User: The target is a WGR domain-containing protein from Aquibacillus.

Target sequence: MTSVLYQAKVGDGFTKKGILRKNSLFKTAGEAVSEALALKEVLDKKYKNKIKWDYNGDMSGSLEKVKILQGLLNRENEKIPFFLQIVAVDDQTSKVKPTTPKKPHTISKADKKMASEALSFLK

Starting minibinder sequence: SRRRRYLEYLSMNLDILEPDIDADGPGAVLEWLIEWYRGELSEAEVRDLFREAYADFRRRQRAERAAAA

In silico complex, binder last:
């Protein structure tokens, strides 16, 4: 049985690959959730906190890719979706050293609760 | 348009990749993005989008630095 690594990424409903930090791979689901919060922090800064995150939505997905939070940015003539995702990848084909996850500078109560729920879901 | 949507998402990528740009330079990040989008975007498409997205990224950085001064 091969070991599993995790990625944290932002899916966008348009590109197949989504958005993540270069070469990031994590040994635990917890590290990947921490990275997802850091990605969220970057996006919230870029869009001036205008992304509306839906904390009441259900977590969903396959064993290989789980959406832990979704958000929506409404702009003049477009709606841009965001999906924070934890992706499990097969370690057997890679000799890449695991990445140290980034931690967000601050974590809201809602984000802390979401992270806890994500870890429970991923178990 | 399709191009404009990819440009927006590449712009988001660059904000996330800022530490990688700082550490390894924009060329290394471009090469990574070419490989990341293989099978979805051609190398030529990625290079074209990166040129525009990176120019905008640099303009935003300069504006941010000027405002901080």

The structures are predicted, and every binding outcome is computed from their interfaces rather than measured.

After E8Y, does the binder bind the target more or less avidly?

Model: Far less avidly, the predictions say. Glu8, in the binder's first helix, hydrogen-bonds to target Tyr47 and forms a salt bridge with Arg75. Tyrosine lies against Arg75 and Ile80 and hydrogen-bonds to the arginine, but probably cannot make up for the lost charge pair and Tyr47 bond.

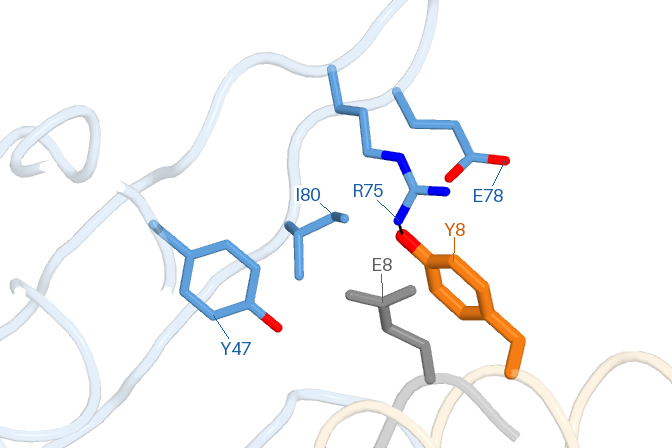
E8Y beside target Tyr47, Arg75, Glu78 and Ile80, with the old side chain gray, the new one orange and target residues blue. Each close-up shows one of several predicted models, with close polar atoms joined by dashes; the text counts only contacts that most of the models share.

User: If R5M were adopted, would it be worth keeping for binding purposes?

Model: Not especially; predicted binding barely changes. Arginine and methionine both rest against target Phe14, suggesting that a long side chain serves here with or without a charge.

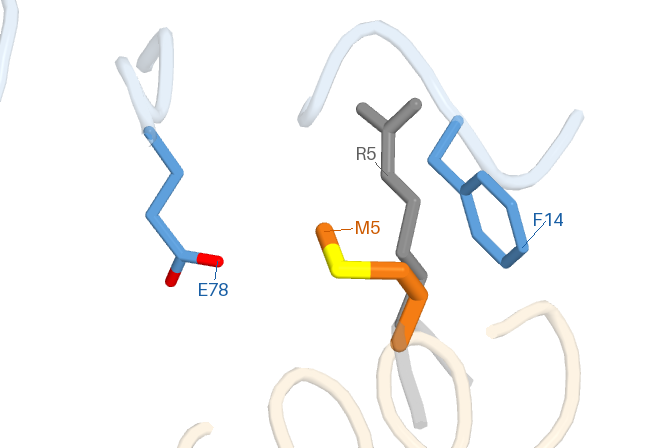
R5M with target Phe14 and Glu78.

User: Is the R60Q variant worth synthesizing if my goal is tighter binding?

Model: No, it is predicted to bind worse. Arg60, in the binder's third helix, sits near the like-charged target Lys46, so removing its charge might seem helpful. But glutamine finds no lasting contact, and binder Tyr9 loses target Ile80 while binder Glu64 loses its salt bridge to Lys45. The cost may be indirect.

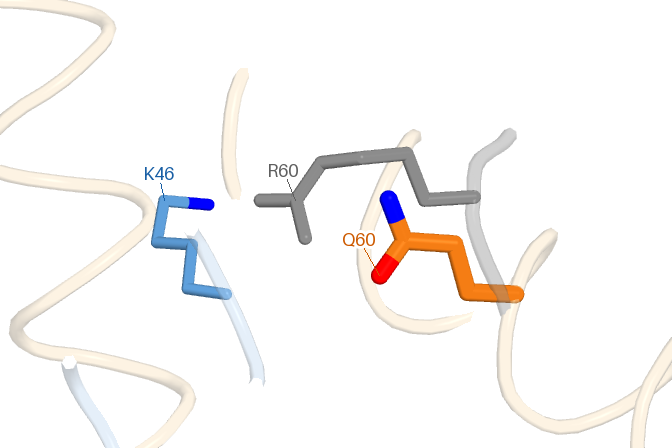
R60Q near target Lys46.

User: Classify the effect of D15Q on interface affinity: enhancing, neutral, or detrimental?

Model: Detrimental, as modelled. Asp15, in the first helix, forms a salt bridge with target Lys46, whereas neutral glutamine only grazes Val42. Binder Ser11 also loses its hydrogen bond to Lys46, so the aspartate may help hold that lysine in place.

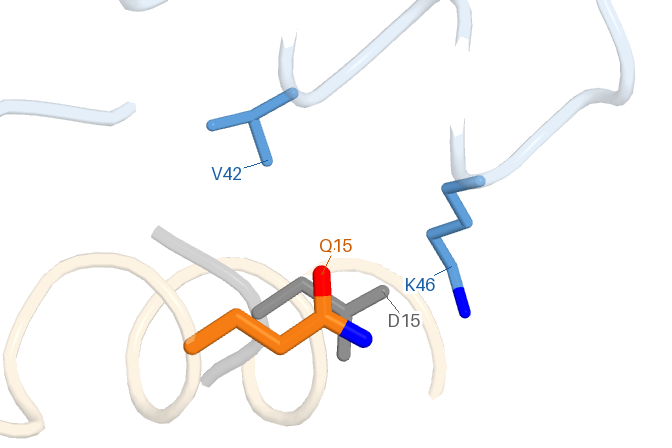
D15Q with target Val42 and Lys46.

User: Does E64P make binding more or less avid?

Model: Less avid, by prediction. Glu64 reaches from the third helix to pair with target Lys45. Proline gives up that salt bridge, makes no persistent contact and may also disturb the helix.

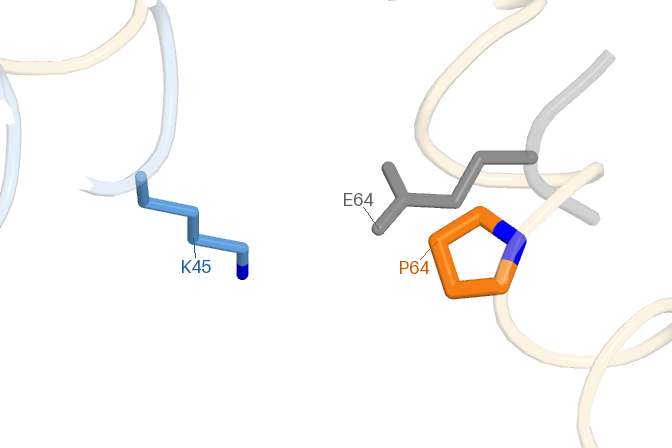
E64P near target Lys45.

User: Would E8V be worth keeping?

Model: No, computed binding declines. Valine merely brushes target Arg75 and Ile80, without glutamate's salt bridge or Tyr47 hydrogen bond. A new salt bridge from binder Arg4 to target Glu78 does not compensate. With tyrosine also doing worse, this position appears to want its carboxylate.

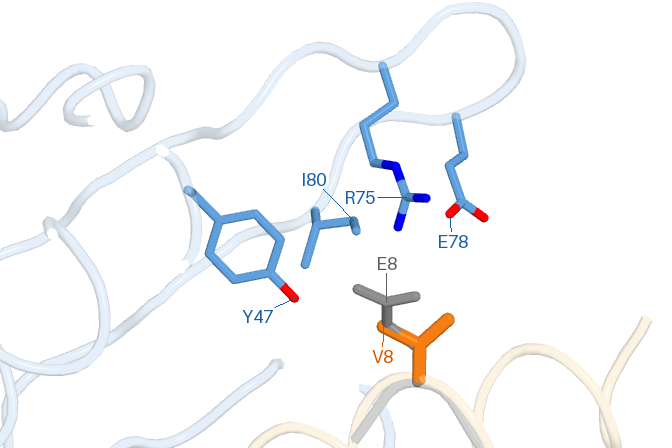
E8V among target Tyr47, Arg75, Glu78 and Ile80.

User: Is Y37A worth making for tighter binding?

Model: No, it is expected to bind worse. Tyr37, in the second helix, only skims target Lys17 and Gly18, and alanine has no stable contact. However, binder Tyr6, Tyr9 and Met12 lose target Thr15, Ile80 and Phe82, respectively, so the ring may help position the first helix.

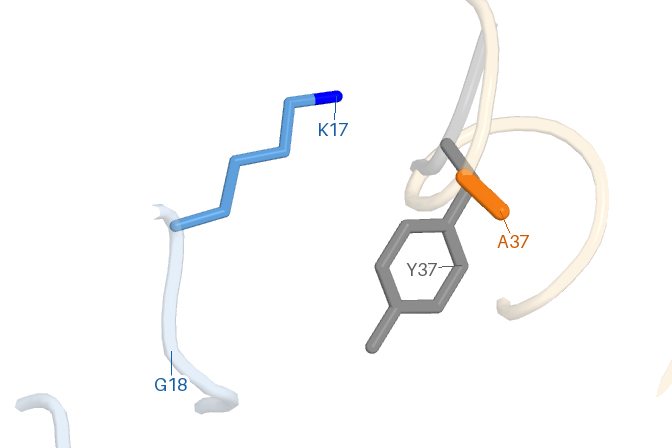
Y37A near target Lys17 and Gly18.

User: How would you classify N13D, W36H and E40H together?

Model: Enhancing, in the predictions, and this variant becomes the parent sequence. Asp13 keeps asparagine's contact with target Ile19, despite lying near the like-charged target Asp12. In the second helix, His36 keeps tryptophan's contact with Lys17 but trades Leu20 and a Gly18 backbone hydrogen bond for Ile19. In the following loop, His40 meets Phe14 and Thr15, where glutamate met Thr15 and Lys16.

Binder Ile16 also gains target Val10, Leu43 and a backbone hydrogen bond with Arg21. This closer seating may explain the gain, but no single replacement can be credited.

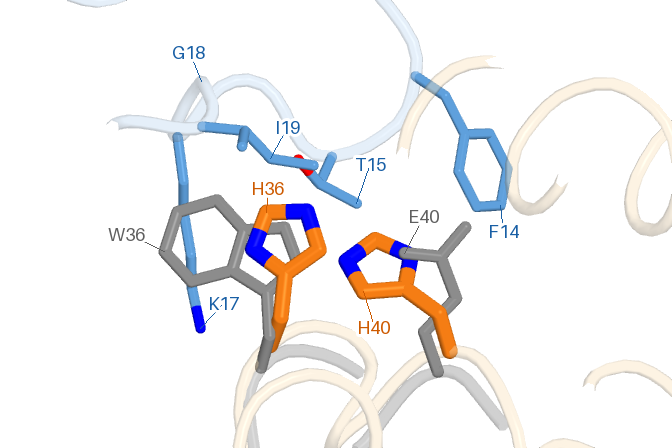
W36H and E40H with target Phe14, Thr15, Lys17, Gly18 and Ile19, the old binder laid onto the new pose.

User: After A23E, is binding more or less avid?

Model: Apparently neither; predicted binding looks unchanged. Glutamate forms a salt bridge with target Lys22 where alanine had no regular contact. Binder Asp24 already pairs with that lysine, and contacts elsewhere slip, including binder His36 with target Ile19, which may explain the lack of benefit. Ala23 stays.

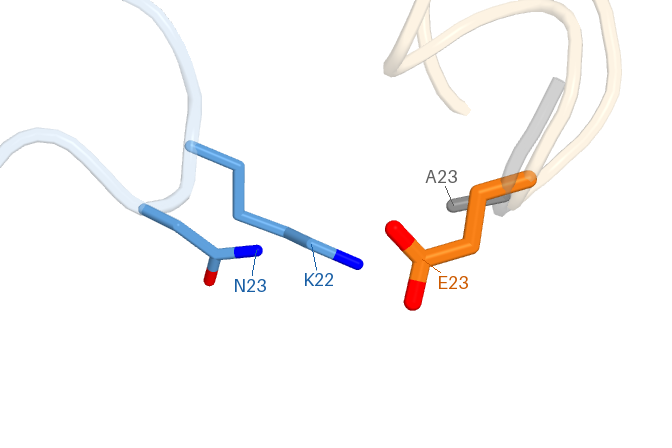
A23E with target Lys22 and Asn23.

User: If L17F were adopted, would it be worth keeping?

Model: No, modelled binding declines sharply. Both side chains sit against target Ile19 and Arg21, but with phenylalanine, binder Ile16 loses Leu43 and binder His36 loses Lys17 and Ile19. The larger ring may push neighboring residues out of place.

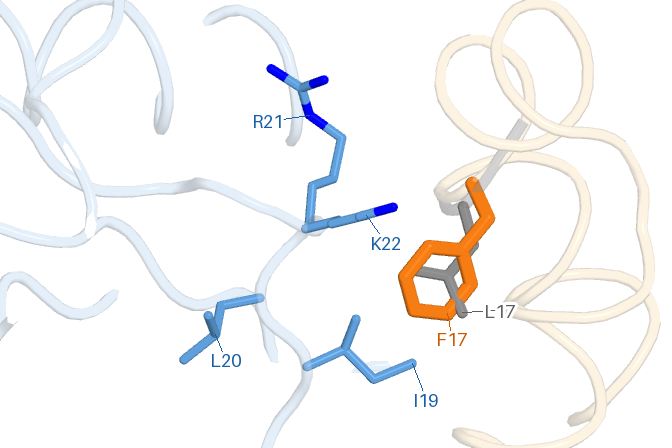
L17F beside target Ile19, Leu20, Arg21 and Lys22.

User: Is the Y6W variant worth synthesizing?

Model: Probably not; computed binding is about the same. Either ring leans on target Phe14 from the first helix, and the larger one finds no additional partner. Tyr6 stays.

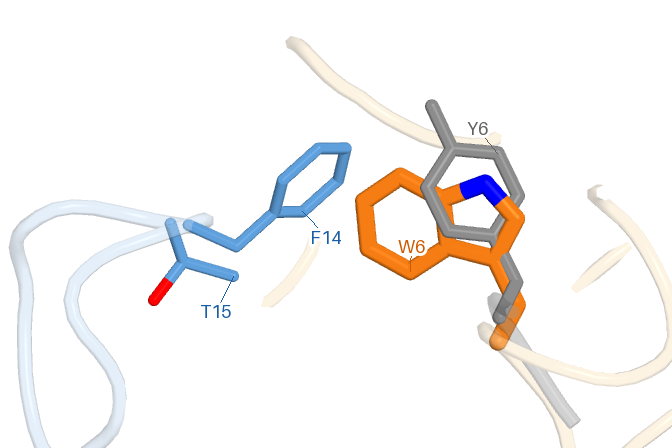
Y6W with target Phe14 and Thr15.

User: Is D13W enhancing, neutral, or detrimental?

Model: Strongly detrimental, by prediction. Tryptophan removes the like-charge pairing with target Asp12 and touches Val10, Asp12 and Ile19, while binder His36 loses target Lys17. The contacts alone do not explain so large a drop, though a site that accommodates asparagine and aspartate may be too cramped for tryptophan.

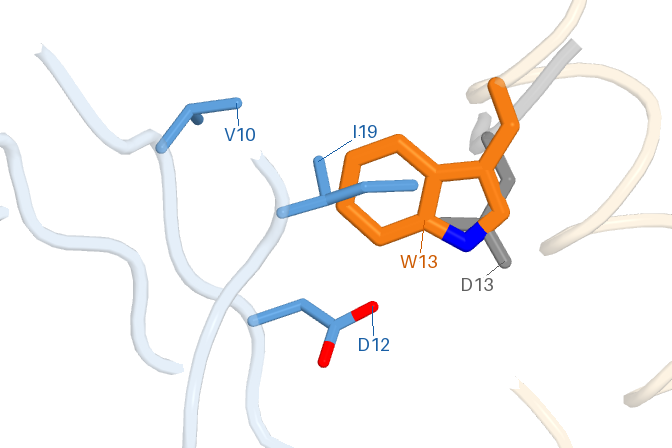
D13W among target Val10, Asp12 and Ile19.

User: Does L41M make the binder more or less avid?

Model: More avid, the model suggests, so Met41 joins the parent sequence. Leucine in this loop has no consistent target contact, while flexible methionine just reaches target Phe14. So light a touch does not clearly explain the gain.

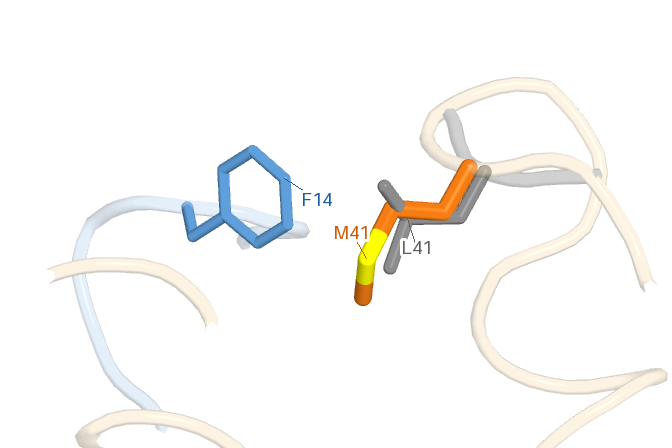
L41M near target Phe14.

User: Would W32Q be worth adopting?

Model: Yes, predicted binding improves, and Gln32 enters the parent sequence. Trp32, in the second helix, rests on target Ile19. Glutamine instead hydrogen-bonds to the backbone of Leu20. A polar partner for this loop's backbone seems to suit the site better than a bulky ring.

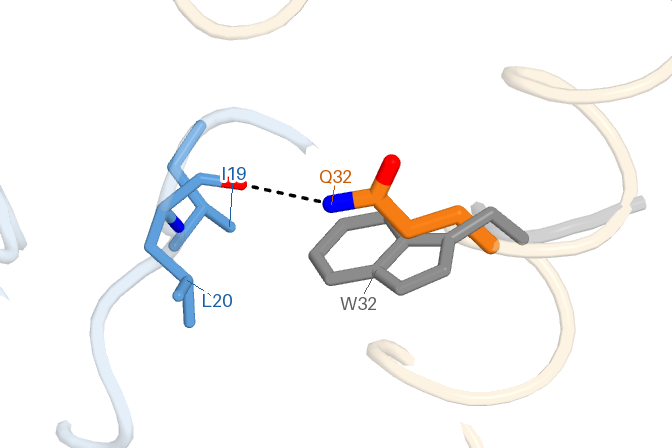
W32Q with target Ile19 and Leu20.

User: On this parent sequence, is R60Q worth synthesizing?

Model: No, it is again predicted to bind worse. Glutamine removes the like charge near target Lys46 but makes no lasting contact. This time binder Ile16 loses Leu43, and binder Asp20 and Asp24 lose Lys22. Arg60 may support the binder's overall placement, though its own contacts do not show how.

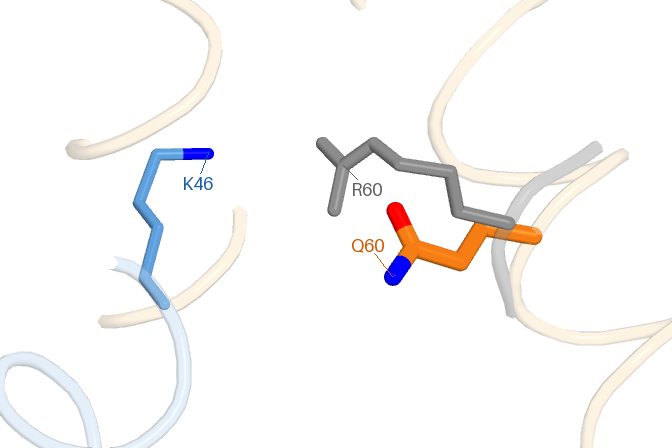
R60Q beside target Lys46.

User: Classify the combined effect of Y6H, Y9F and D15E.

Model: Strongly detrimental, as computed. His6 keeps the contact with target Phe14. Phe9 also stays on Phe14 but, lacking tyrosine's hydroxyl, exchanges target Asp12 for Gly13 and Ile80. Glu15 retains the negative charge yet loses the Lys46 salt bridge, only grazing Arg21 and Val42, and binder Ser11 loses its Lys46 hydrogen bond. That echoes D15Q, but the three effects cannot be separated.

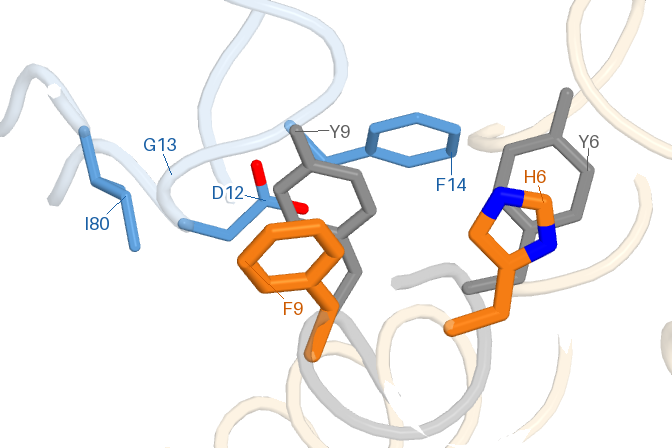
Y9F and Y6H with target Asp12, Gly13, Phe14 and Ile80.

User: After L17Q, is binding more or less avid?

Model: Much less avid, in the predictions. Glutamine keeps target Arg21 and hydrogen-bonds to the backbone of Leu20 and Lys22, but gives up leucine's contact with Ile19. Binder Ile16 also loses Val42 and its backbone bond to Arg21. Together with L17F, this suggests that both leucine's shape and its nonpolar character matter.

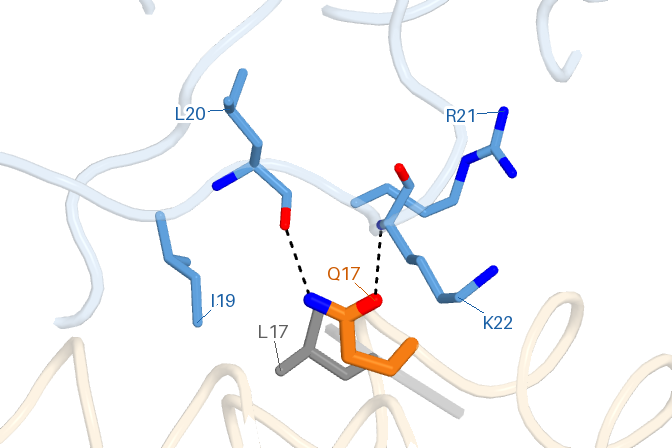
L17Q beside target Ile19, Leu20, Arg21 and Lys22.

User: Would I16V, D24P and E64L together be worth keeping?

Model: No, modelled binding falls steeply. Ile16 nestles among target Val10, Ile19, Leu39, Val42 and Leu43, and the shorter valine reaches only Val10 and Ile19. Pro24 gives up the salt bridge to Lys22 and may strain the first helix. Leu64 only brushes Lys45, where glutamate formed a salt bridge. Any of these could contribute.

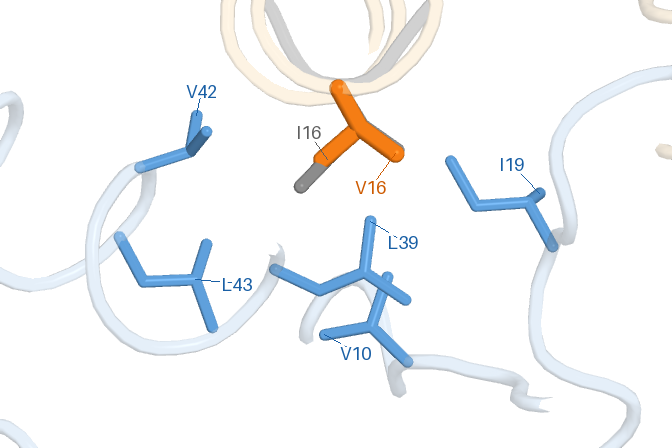
I16V with target Val10, Ile19, Leu39, Val42 and Leu43.

User: Is I16E worth synthesizing for tighter binding?

Model: No, it is predicted to bind far worse. The variant yields no reliable bound arrangement, so its contacts are uncertain. Putting a carboxylate into isoleucine's hydrophobic pocket would probably strip water from the charge without giving it a partner.

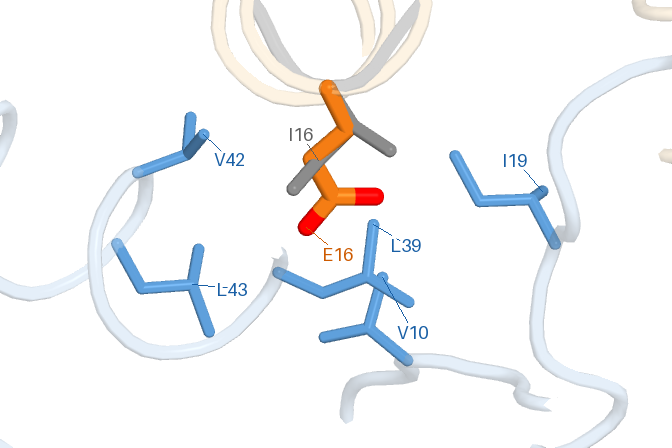
I16E laid onto the earlier design's pose, with target Val10, Ile19, Leu39, Val42 and Leu43.

User: Which design is best overall?

Model: The one carrying N13D, W32Q, W36H, E40H and L41M. It is predicted to bind far better than the starting design, with a confidently modelled interface.

Final sequence: SRRRRYLEYLSMDLDILEPDIDADGPGAVLEQLIEHYRGHMSEAEVRDLFREAYADFRRRQRAERAAAA

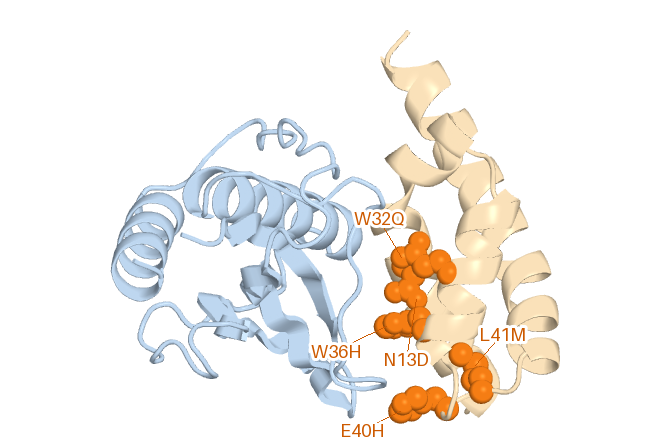
The final complex, with the target pale blue, the binder pale orange and side chains that differ from the start as orange spheres.

User: What does this target want from a binder?

Model: The predictions favor a first helix with well-fitted nonpolar side chains at its center. Binder Ile16 fills the pocket of target Val10, Ile19, Leu39, Val42 and Leu43. Leu17 covers target Ile19 and Arg21, and Met12, never replaced in these trials, meets Leu43 and Phe82. Binder Tyr6 and Tyr9 contact target Phe14, with tryptophan also tolerated at position 6.

Around this center, they favor acidic side chains facing the target's basic ones: binder Glu8 with Arg75, Asp15 with Lys46 and Glu64 with Lys45. Binder Asp24 pairs with Lys22, though it is never tested alone. Along the target loop from Phe14 to Leu20, they favor binder Gln32 for a backbone hydrogen bond, Met41, and His36 and His40, which are supported only as a set with Asp13.

They argue against a charge at binder position 16, an aromatic or polar residue at 17, bulk at 13, and loss of the acids at 8, 15 and 64. They also favor keeping binder Tyr37 and Arg60, whose starting contacts understate the predicted cost of replacing them.